# Side-chain replacements in a minibinder against a YCII-related protein

Target, a YCII-related domain-containing protein from Bacteroidota: MNNNSDEQISTASSKAGLKQMFFILWTMGENFPAKKTFTSTELSRHESYLRQAFREGKLLMAALFENGSGIITLVEAENEIEVQKFVRTNPDVVDKKLSARIKACKPVYWKNYQT

Starting minibinder, 66 residues: MTENEKNALKEAKKILKNGKSPQEQFMALAVFDIFPEEIGESSPEAIEVAEKLGLKEMADEFKKSS

Co-folded model of the target and the binder:
Amino acid sequence: MNNNSDEQISTASSKAGLKQMFFILWTMGENFPAKKTFTSTELSRHESYLRQAFREGKLLMAALFENGSGIITLVEAENEIEVQKFVRTNPDVVDKKLSARIKACKPVYWKNYQT
Amino acid sequence: MTENEKNALKEAKKILKNGKSPQEQFMALAVFDIFPEEIGESSPEAIEVAEKLGLKEMADEFKKSS
């Protein structure tokens, strides 16, 4: 796991084809349990949802702010309609436990920083 | 913006100011990309950090939004 192909794709995407990339900010929704935080217990369905998206190659990155205020994901989809469907299908979004904000982004290069 | 989104934005501004790790800085920049109208006075710092991370297109967007 320490030496995988991620490190060799640092300049990638010129040949990635027609897919677009989207940032999604996930935050607590109106039905998120009061006085609870983004912990693994309250987010287990969300984590399973993202894990499936990762297995399908849709999810490129997911990260939680250290203070638990939100989750940033980078996803790949053919168009905005597909990413909206991805968000709307998340059971925690259906239950309004999470809210999501989507932004189409241009191709992004980010080298693995190893220091 | 919801209150929870505002809280994430405040955290992003703190991360940018405090010189956190490159990964945390990227997360902060992603929030600014989502809410470019809310960057405000953080725009010079966001531009500088985006350039340091090699995110040229993102930096250019922040210049146009400010």

The site on the target was a set of strands and their adjoining loops. The strands presented a largely nonpolar surface of Phe23, Leu25, Met61, Ala63 and Ile72, along with the basic Arg101 and Lys103. One loop carried Phe65, Glu66, Asn67 and Ser69, and another ran from Cys105 to Trp110. The binder laid helix 2 across the strands, with further contacts from helices 1 and 4.

All structures and effects here are computational, with each verdict coming from a prediction and none from an assay. Every trial made its replacements in the incumbent, the best binder up to that point.

## Helix 2 and the target's strands

Trial 1 introduced Glu11→Asp, Phe26→Leu, Asp33→Ser and Leu55→Phe, and the design ranked better. On helix 1, the shorter Asp11 kept a hydrogen bond to target Asn67 and added one to Ser69. On helix 2, Leu26 still lay against target Phe23 and Met61 but gave up Val108 and Trp110, while Ser33 lost the aspartate's salt bridge and backbone hydrogen bond to target Lys103. In a binder loop, Phe55 settled against target Pro107, where leucine had only grazed the nearby residues. The gain could not be assigned to any one replacement, and all four passed into the new incumbent.

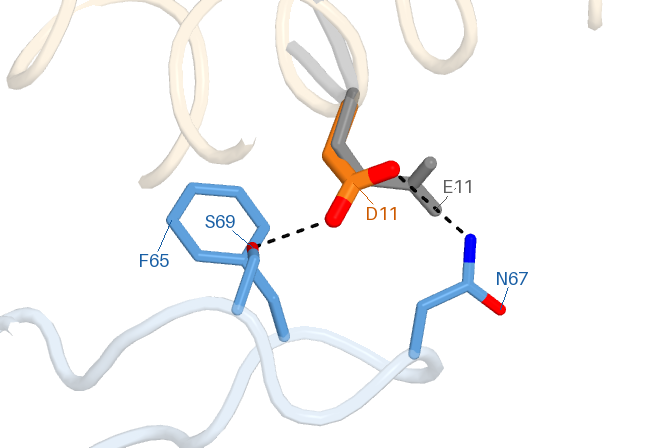
Glu11→Asp beside target Phe65, Asn67 and Ser69, with the old side chain gray, the new one orange and target residues blue. Throughout, dashed lines are the polar contacts of just the one model drawn; the description keeps to bonds found in a majority of the models.

In trial 2, Met27→Ile and Ala30→Val made the modelled interface deteriorate sharply, leaving no reliable placement for the binder. Met27 had stretched across target Ala63, Leu64, Phe65 and Ile72, and Ala30 had sat against target Phe23 and Ile72. Both new side chains branch next to the backbone, which may have crowded this part of helix 2.

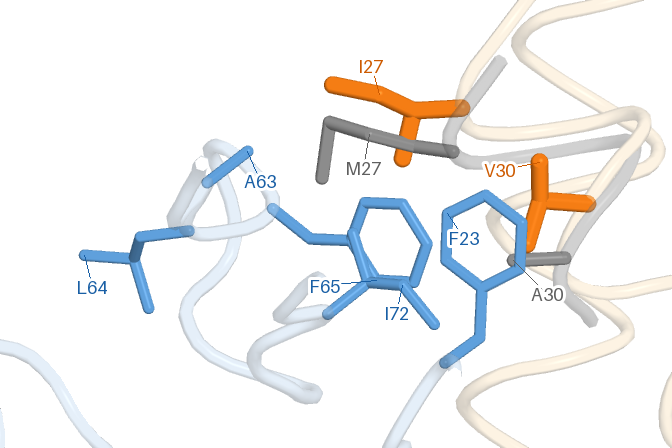
Met27→Ile and Ala30→Val with target Phe23, Ala63, Leu64, Phe65 and Ile72.

Trial 3 combined Asp11→Ser, Met27→Trp, Ile34→Tyr and Glu57→Leu, and ranked far worse. The binding mode became uncertain, so only the old contacts offered clues. Rigid aromatic rings replaced Met27 and Ile34, the latter of which had rested on target Leu25, Arg101 and Lys103. Serine shortened the hydrogen-bonding side chain at position 11, and leucine could not sustain Glu57's salt bridge to target Lys106.

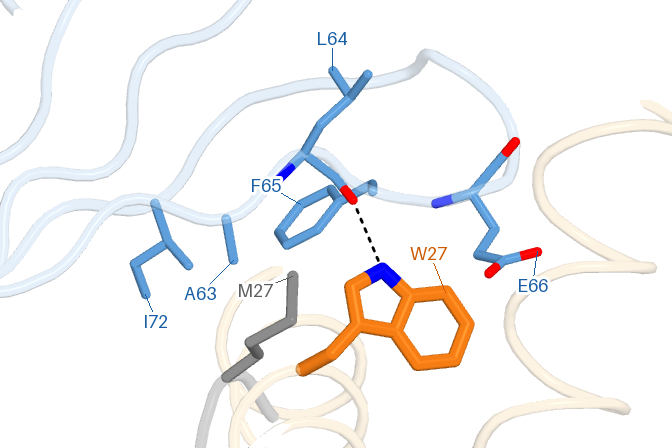
Met27→Trp with target Ala63, Leu64, Phe65, Glu66 and Ile72.

With Ser33→Asp and Met58→Trp in trial 4, computed binding went down steeply. Asp33 recovered its salt bridge and backbone hydrogen bond to target Lys103. Trp58, on helix 4, touched target Phe23 as methionine had, and binder Phe55 gained contact with target Trp110. These contacts did not explain the loss, but they showed that restoring a salt bridge was no guarantee of a better prediction.

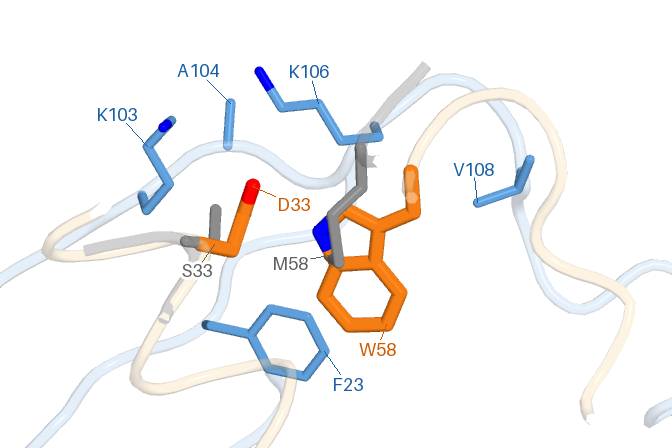
Ser33→Asp and Met58→Trp with target Phe23, Lys103, Ala104, Lys106 and Val108.

Trial 5 paired Lys10→Arg with Ser33→Val and was predicted to be beneficial. Ser33 had only brushed target Lys103, whereas Val33 packed against target Phe23, and binder Ile34 regained a contact with that ring that it had lost in trial 1. Neither residue at position 10, on helix 1, touched the target consistently. Better nonpolar cover of Phe23 was therefore a plausible explanation, though valine was not tested alone. Both replacements joined the incumbent.

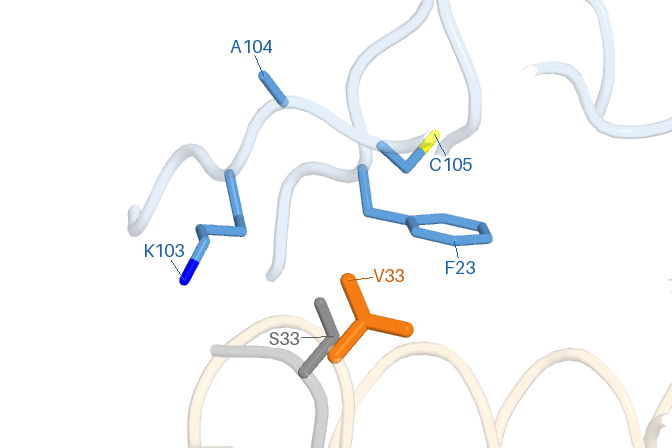
Ser33→Val with target Phe23, Lys103, Ala104 and Cys105.

Ala8→Leu, Val33→Tyr, Pro36→Glu and Glu61→Phe, in trial 6, ranked much worse and gave no dependable model of the complex. Ala8 had fitted against target Leu25 and Val33 against target Phe23, so larger side chains may have held the surfaces apart. Binder Pro36 and Glu61 had only skimmed target Lys103 and Lys106, respectively, although losing the proline could also have loosened its loop.

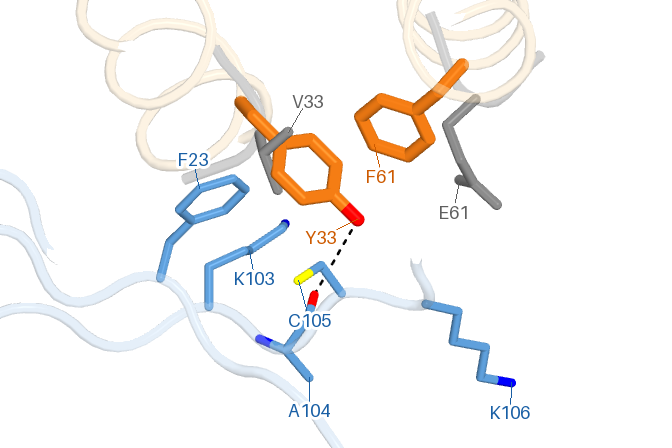
Val33→Tyr and Glu61→Phe with target Phe23, Lys103, Ala104, Cys105 and Lys106.

Trial 7 tested Leu26→Asp with Glu57→Met, a pair predicted to be strongly deleterious. No trustworthy bound arrangement emerged. In the incumbent, Leu26 lay among target Phe23, Met61 and Trp110, where a carboxylate would probably shed water without finding a charged partner. Methionine at position 57 also removed the acid next to target Lys106.

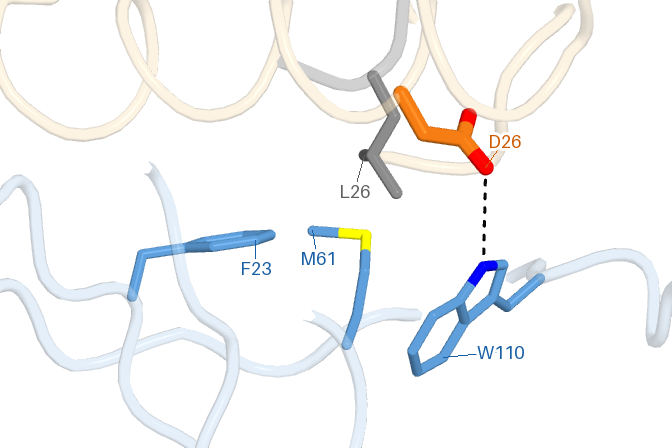
Leu26→Asp with target Phe23, Met61 and Trp110.

## Around the target's Phe65 loop

In trial 8, Asp11→Ile and Met27→Tyr sent computed binding far down, and the binder's position was left in doubt. Isoleucine could not make Asp11's side-chain hydrogen bonds to target Asn67 and Ser69. Tyrosine put a stiff ring and a hydroxyl where flexible methionine had followed the surface from target Ala63 to Phe65. Either change could have been responsible.

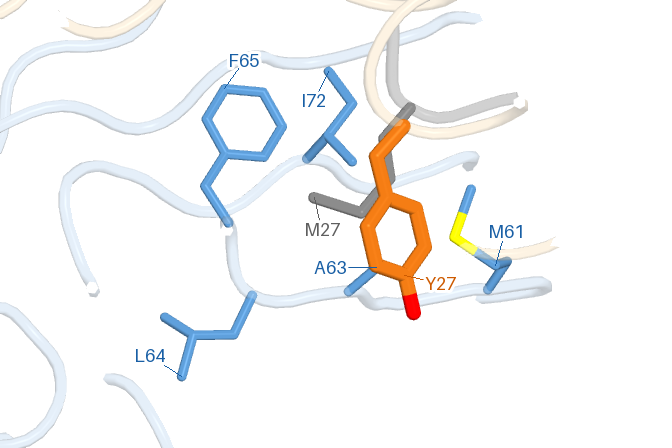
Met27→Tyr with target Met61, Ala63, Leu64, Phe65 and Ile72.

Trial 9 brought Ala8→Ile and Ala30→Ser, and the modelled interface deteriorated markedly. Ile8 kept target Leu25 and also reached Phe65 and Ser69, while binder Asn4 gained a hydrogen bond to the backbone of that serine. However, binder Asp11 lost its own bond to target Ser69, and binder Leu26 came away from target Phe23. Ser30 retained alanine's neighbours, target Phe23 and Ile72, but placed a hydroxyl against them. The extra bulk may have shifted the binder, or the polar group may have been costly to bury.

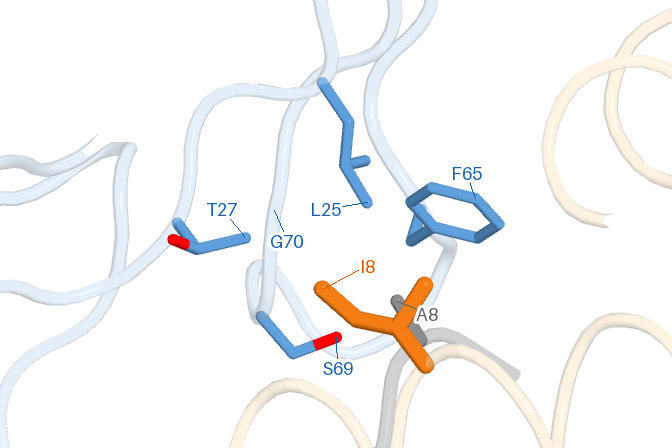
Ala8→Ile with target Leu25, Thr27, Phe65, Ser69 and Gly70.

Computed binding went up in trial 10, with Asp11→Glu and Ser43→Ile. The restored Glu11 still packed against target Phe65 and Asn67 and hydrogen-bonded to Asn67, but lacked the bond to Ser69. Position 43, on helix 3, had no lasting contact with the target before or after. The contacts did not account for the gain, though the Ser69 bond was evidently dispensable here. This variant became the incumbent.

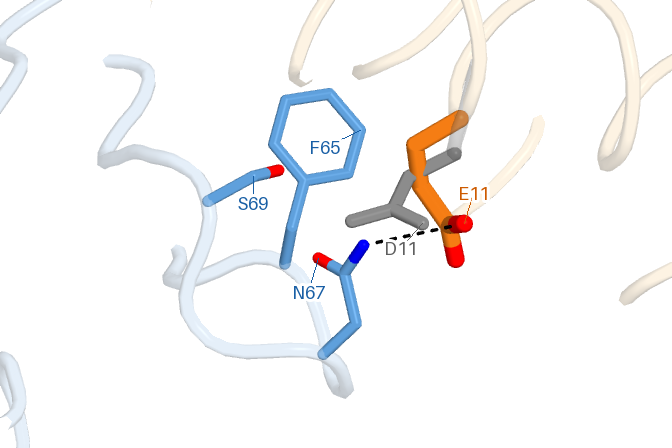
Asp11→Glu with target Phe65, Asn67 and Ser69.

Trial 11 made two conservative replacements, Met27→Leu and Phe55→Ile, and ranked far worse, without a credible docked structure. Leucine is shorter and more branched than methionine and may not have spanned target Ala63, Leu64, Phe65 and Ile72. Binder Phe55, which by now rested on target Val108 and Trp110, lost its flat ring. Keeping both positions hydrophobic was not enough.

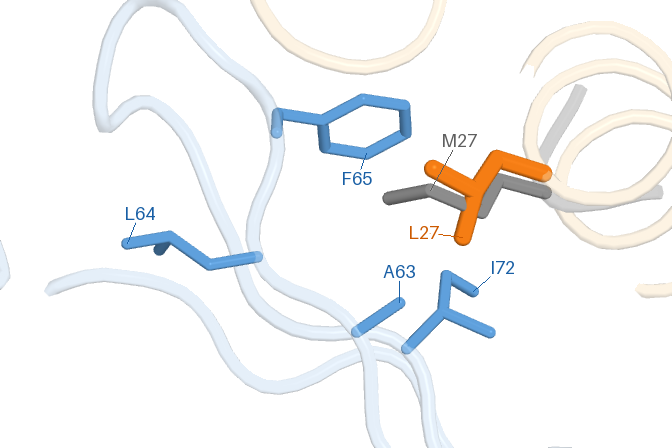
Met27→Leu with target Ala63, Leu64, Phe65 and Ile72.

## The target's Phe23 patch and its borders

Trial 12 combined Met27→Phe, Ala30→Arg, Phe35→Lys and Phe55→Met, with a strongly deleterious predicted effect. The complex could not be modelled with confidence. Besides altering positions 27 and 55, the set put a long, charged side chain where Ala30 had met target Phe23 and Ile72. It also swapped the ring of binder Phe35, a loop residue lying on target Leu25 and Arg101, for a positive charge that the arginine might repel.

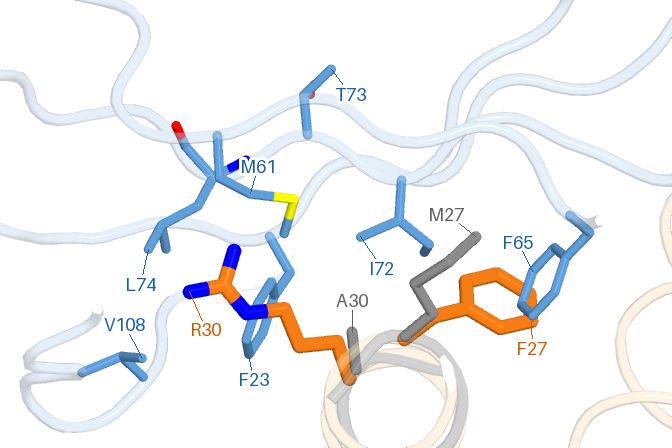
Met27→Phe and Ala30→Arg, laid onto the incumbent's pose, with target Phe23, Met61, Phe65, Ile72, Thr73, Leu74 and Val108.

After Ala28→Pro and Val33→Ile in trial 13, the design ranked much worse. Ile33 touched target Phe23 and Lys103 just as valine had, and Pro28 lost only a faint contact with target Phe65. Elsewhere, binder Val31 gained target Ile72, but binder Leu26 left target Phe23 and Asn4 left target Thr27. Proline lacks the backbone NH that a helix needs, so distortion of helix 2 was a reasonable inference, without ruling out a cost from isoleucine.

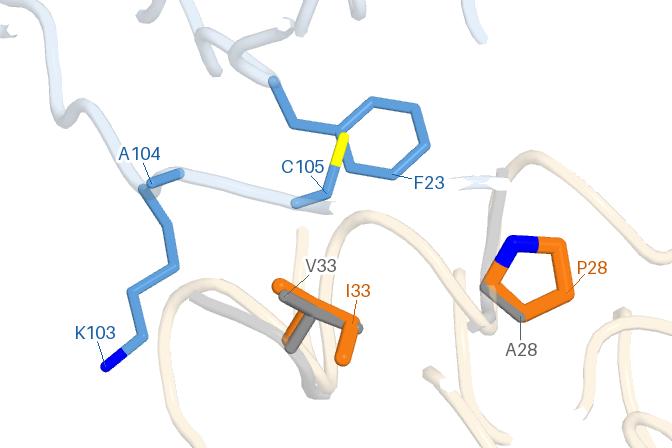
Val33→Ile and Ala28→Pro with target Phe23, Lys103, Ala104 and Cys105.

Trial 14 introduced Gln23→Trp and Glu61→Asp, and computed binding went down substantially. Binder Gln23, on helix 2, had rested on target Trp110, whereas the tryptophan lay against target Met61 and Ala63. Binder positions 4, 26 and 31 showed the same losses and gain as in trial 13. Since neither acid at binder position 61 held a stable contact, the large ring may have unseated helix 2.

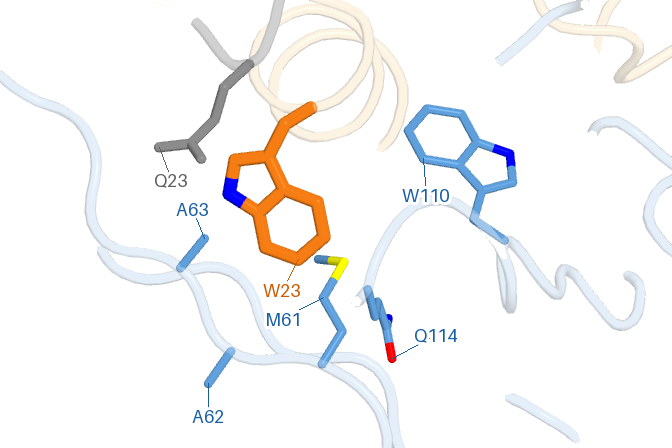
Gln23→Trp with target Met61, Ala62, Ala63, Trp110 and Gln114.

In trial 15, Glu11→Asn and Ile34→Ala were predicted to be highly deleterious, and no convincing pose was found. Ile34 had bridged target Phe23, Leu25, Arg101 and Lys103, and a methyl group would probably leave a gap among them. Asparagine could in principle still hydrogen-bond to target Asn67, but it had neither the reach nor the charge of Glu11.

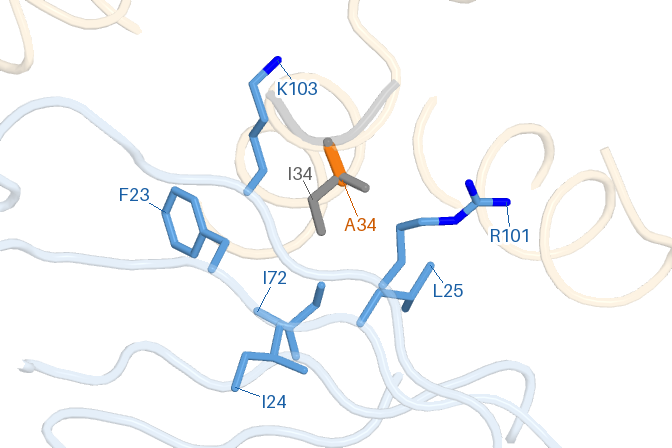
Ile34→Ala, laid onto the incumbent's pose, with target Phe23, Ile24, Leu25, Ile72, Arg101 and Lys103.

Trial 16 grouped Glu24→Asp, Val33→Arg, Phe35→Trp and Phe55→Tyr. The modelled interface deteriorated severely, and its geometry was uncertain. Asp24 preserved a negative charge that had sat near target Glu66, while Arg33 introduced a positive one where valine had touched target Lys103. Trp35 enlarged the ring that had covered target Leu25 and Arg101, and Tyr55 added a hydroxyl to the one beside target Val108 and Trp110. Repulsion and crowding were both possible causes.

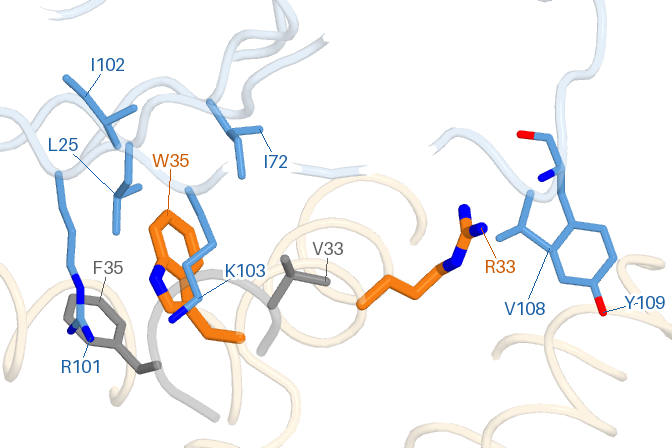
Phe35→Trp and Val33→Arg with target Leu25, Ile72, Arg101, Ile102, Lys103, Val108 and Tyr109.

With Ala30→Met and Phe55→Asp, trial 17 ranked far worse and yielded no reliable complex. Methionine was nonpolar but perhaps too long for the space by target Phe23 and Ile72. Aspartate offered a small, charged group to target Val108 and Trp110 in place of an aromatic face.

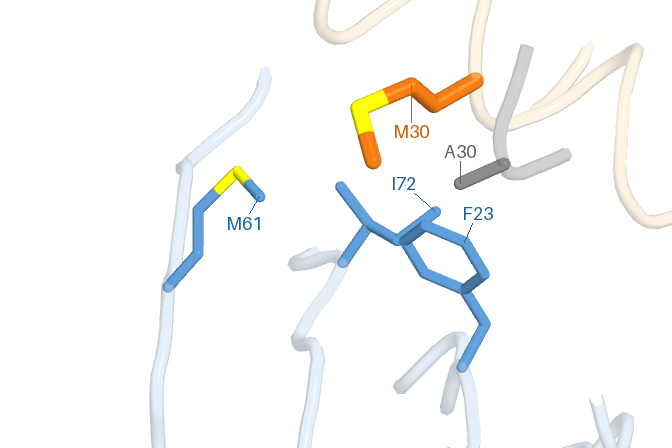
Ala30→Met with target Phe23, Met61 and Ile72.

## The interface as a whole

The best design was the incumbent from trial 10, which ranked far better than the start and had a confidently predicted interface. Its net replacements were Lys10→Arg, Phe26→Leu, Asp33→Val, Ser43→Ile and Leu55→Phe.

Final sequence: MTENEKNALREAKKILKNGKSPQEQLMALAVFVIFPEEIGESIPEAIEVAEKLGFKEMADEFKKSS

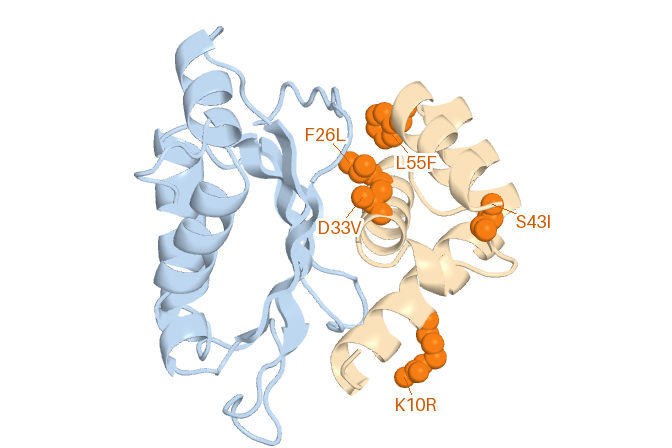
The final complex, with the target pale blue, the binder pale orange and side chains that differ from the start as orange spheres.

No trial changed a single residue, so the preferences at each position remained inferences. The predictions favored a closely fitted, nonpolar face on helix 2, with binder Leu26, Ala30, Val33 and Ile34 gathered around target Phe23, assisted by Met58 from helix 4. Beside them, they favored a flexible, unbranched methionine at binder position 27 to span target Ala63 to Phe65 and Ile72. Every variant that replaced Met27, Ala30 or Ile34 ranked far worse.

At the borders, the predictions favored a small residue at binder position 8 against target Leu25 and an acidic hydrogen-bond partner at position 11 for target Asn67. They also favored phenylalanines at position 35, over target Leu25 and Arg101, and at position 55, against target Val108 and Trp110. Binder Glu5 and Glu57 supplied acids beside target Arg101 and Lys106.

The changes to avoid, on these predictions, were extra bulk at binder positions 8, 23, 30 and 58, charged or polar groups facing the nonpolar patch, a smaller residue at position 34, and proline within helix 2. Added contacts or a restored salt bridge did not by themselves make a design rank better.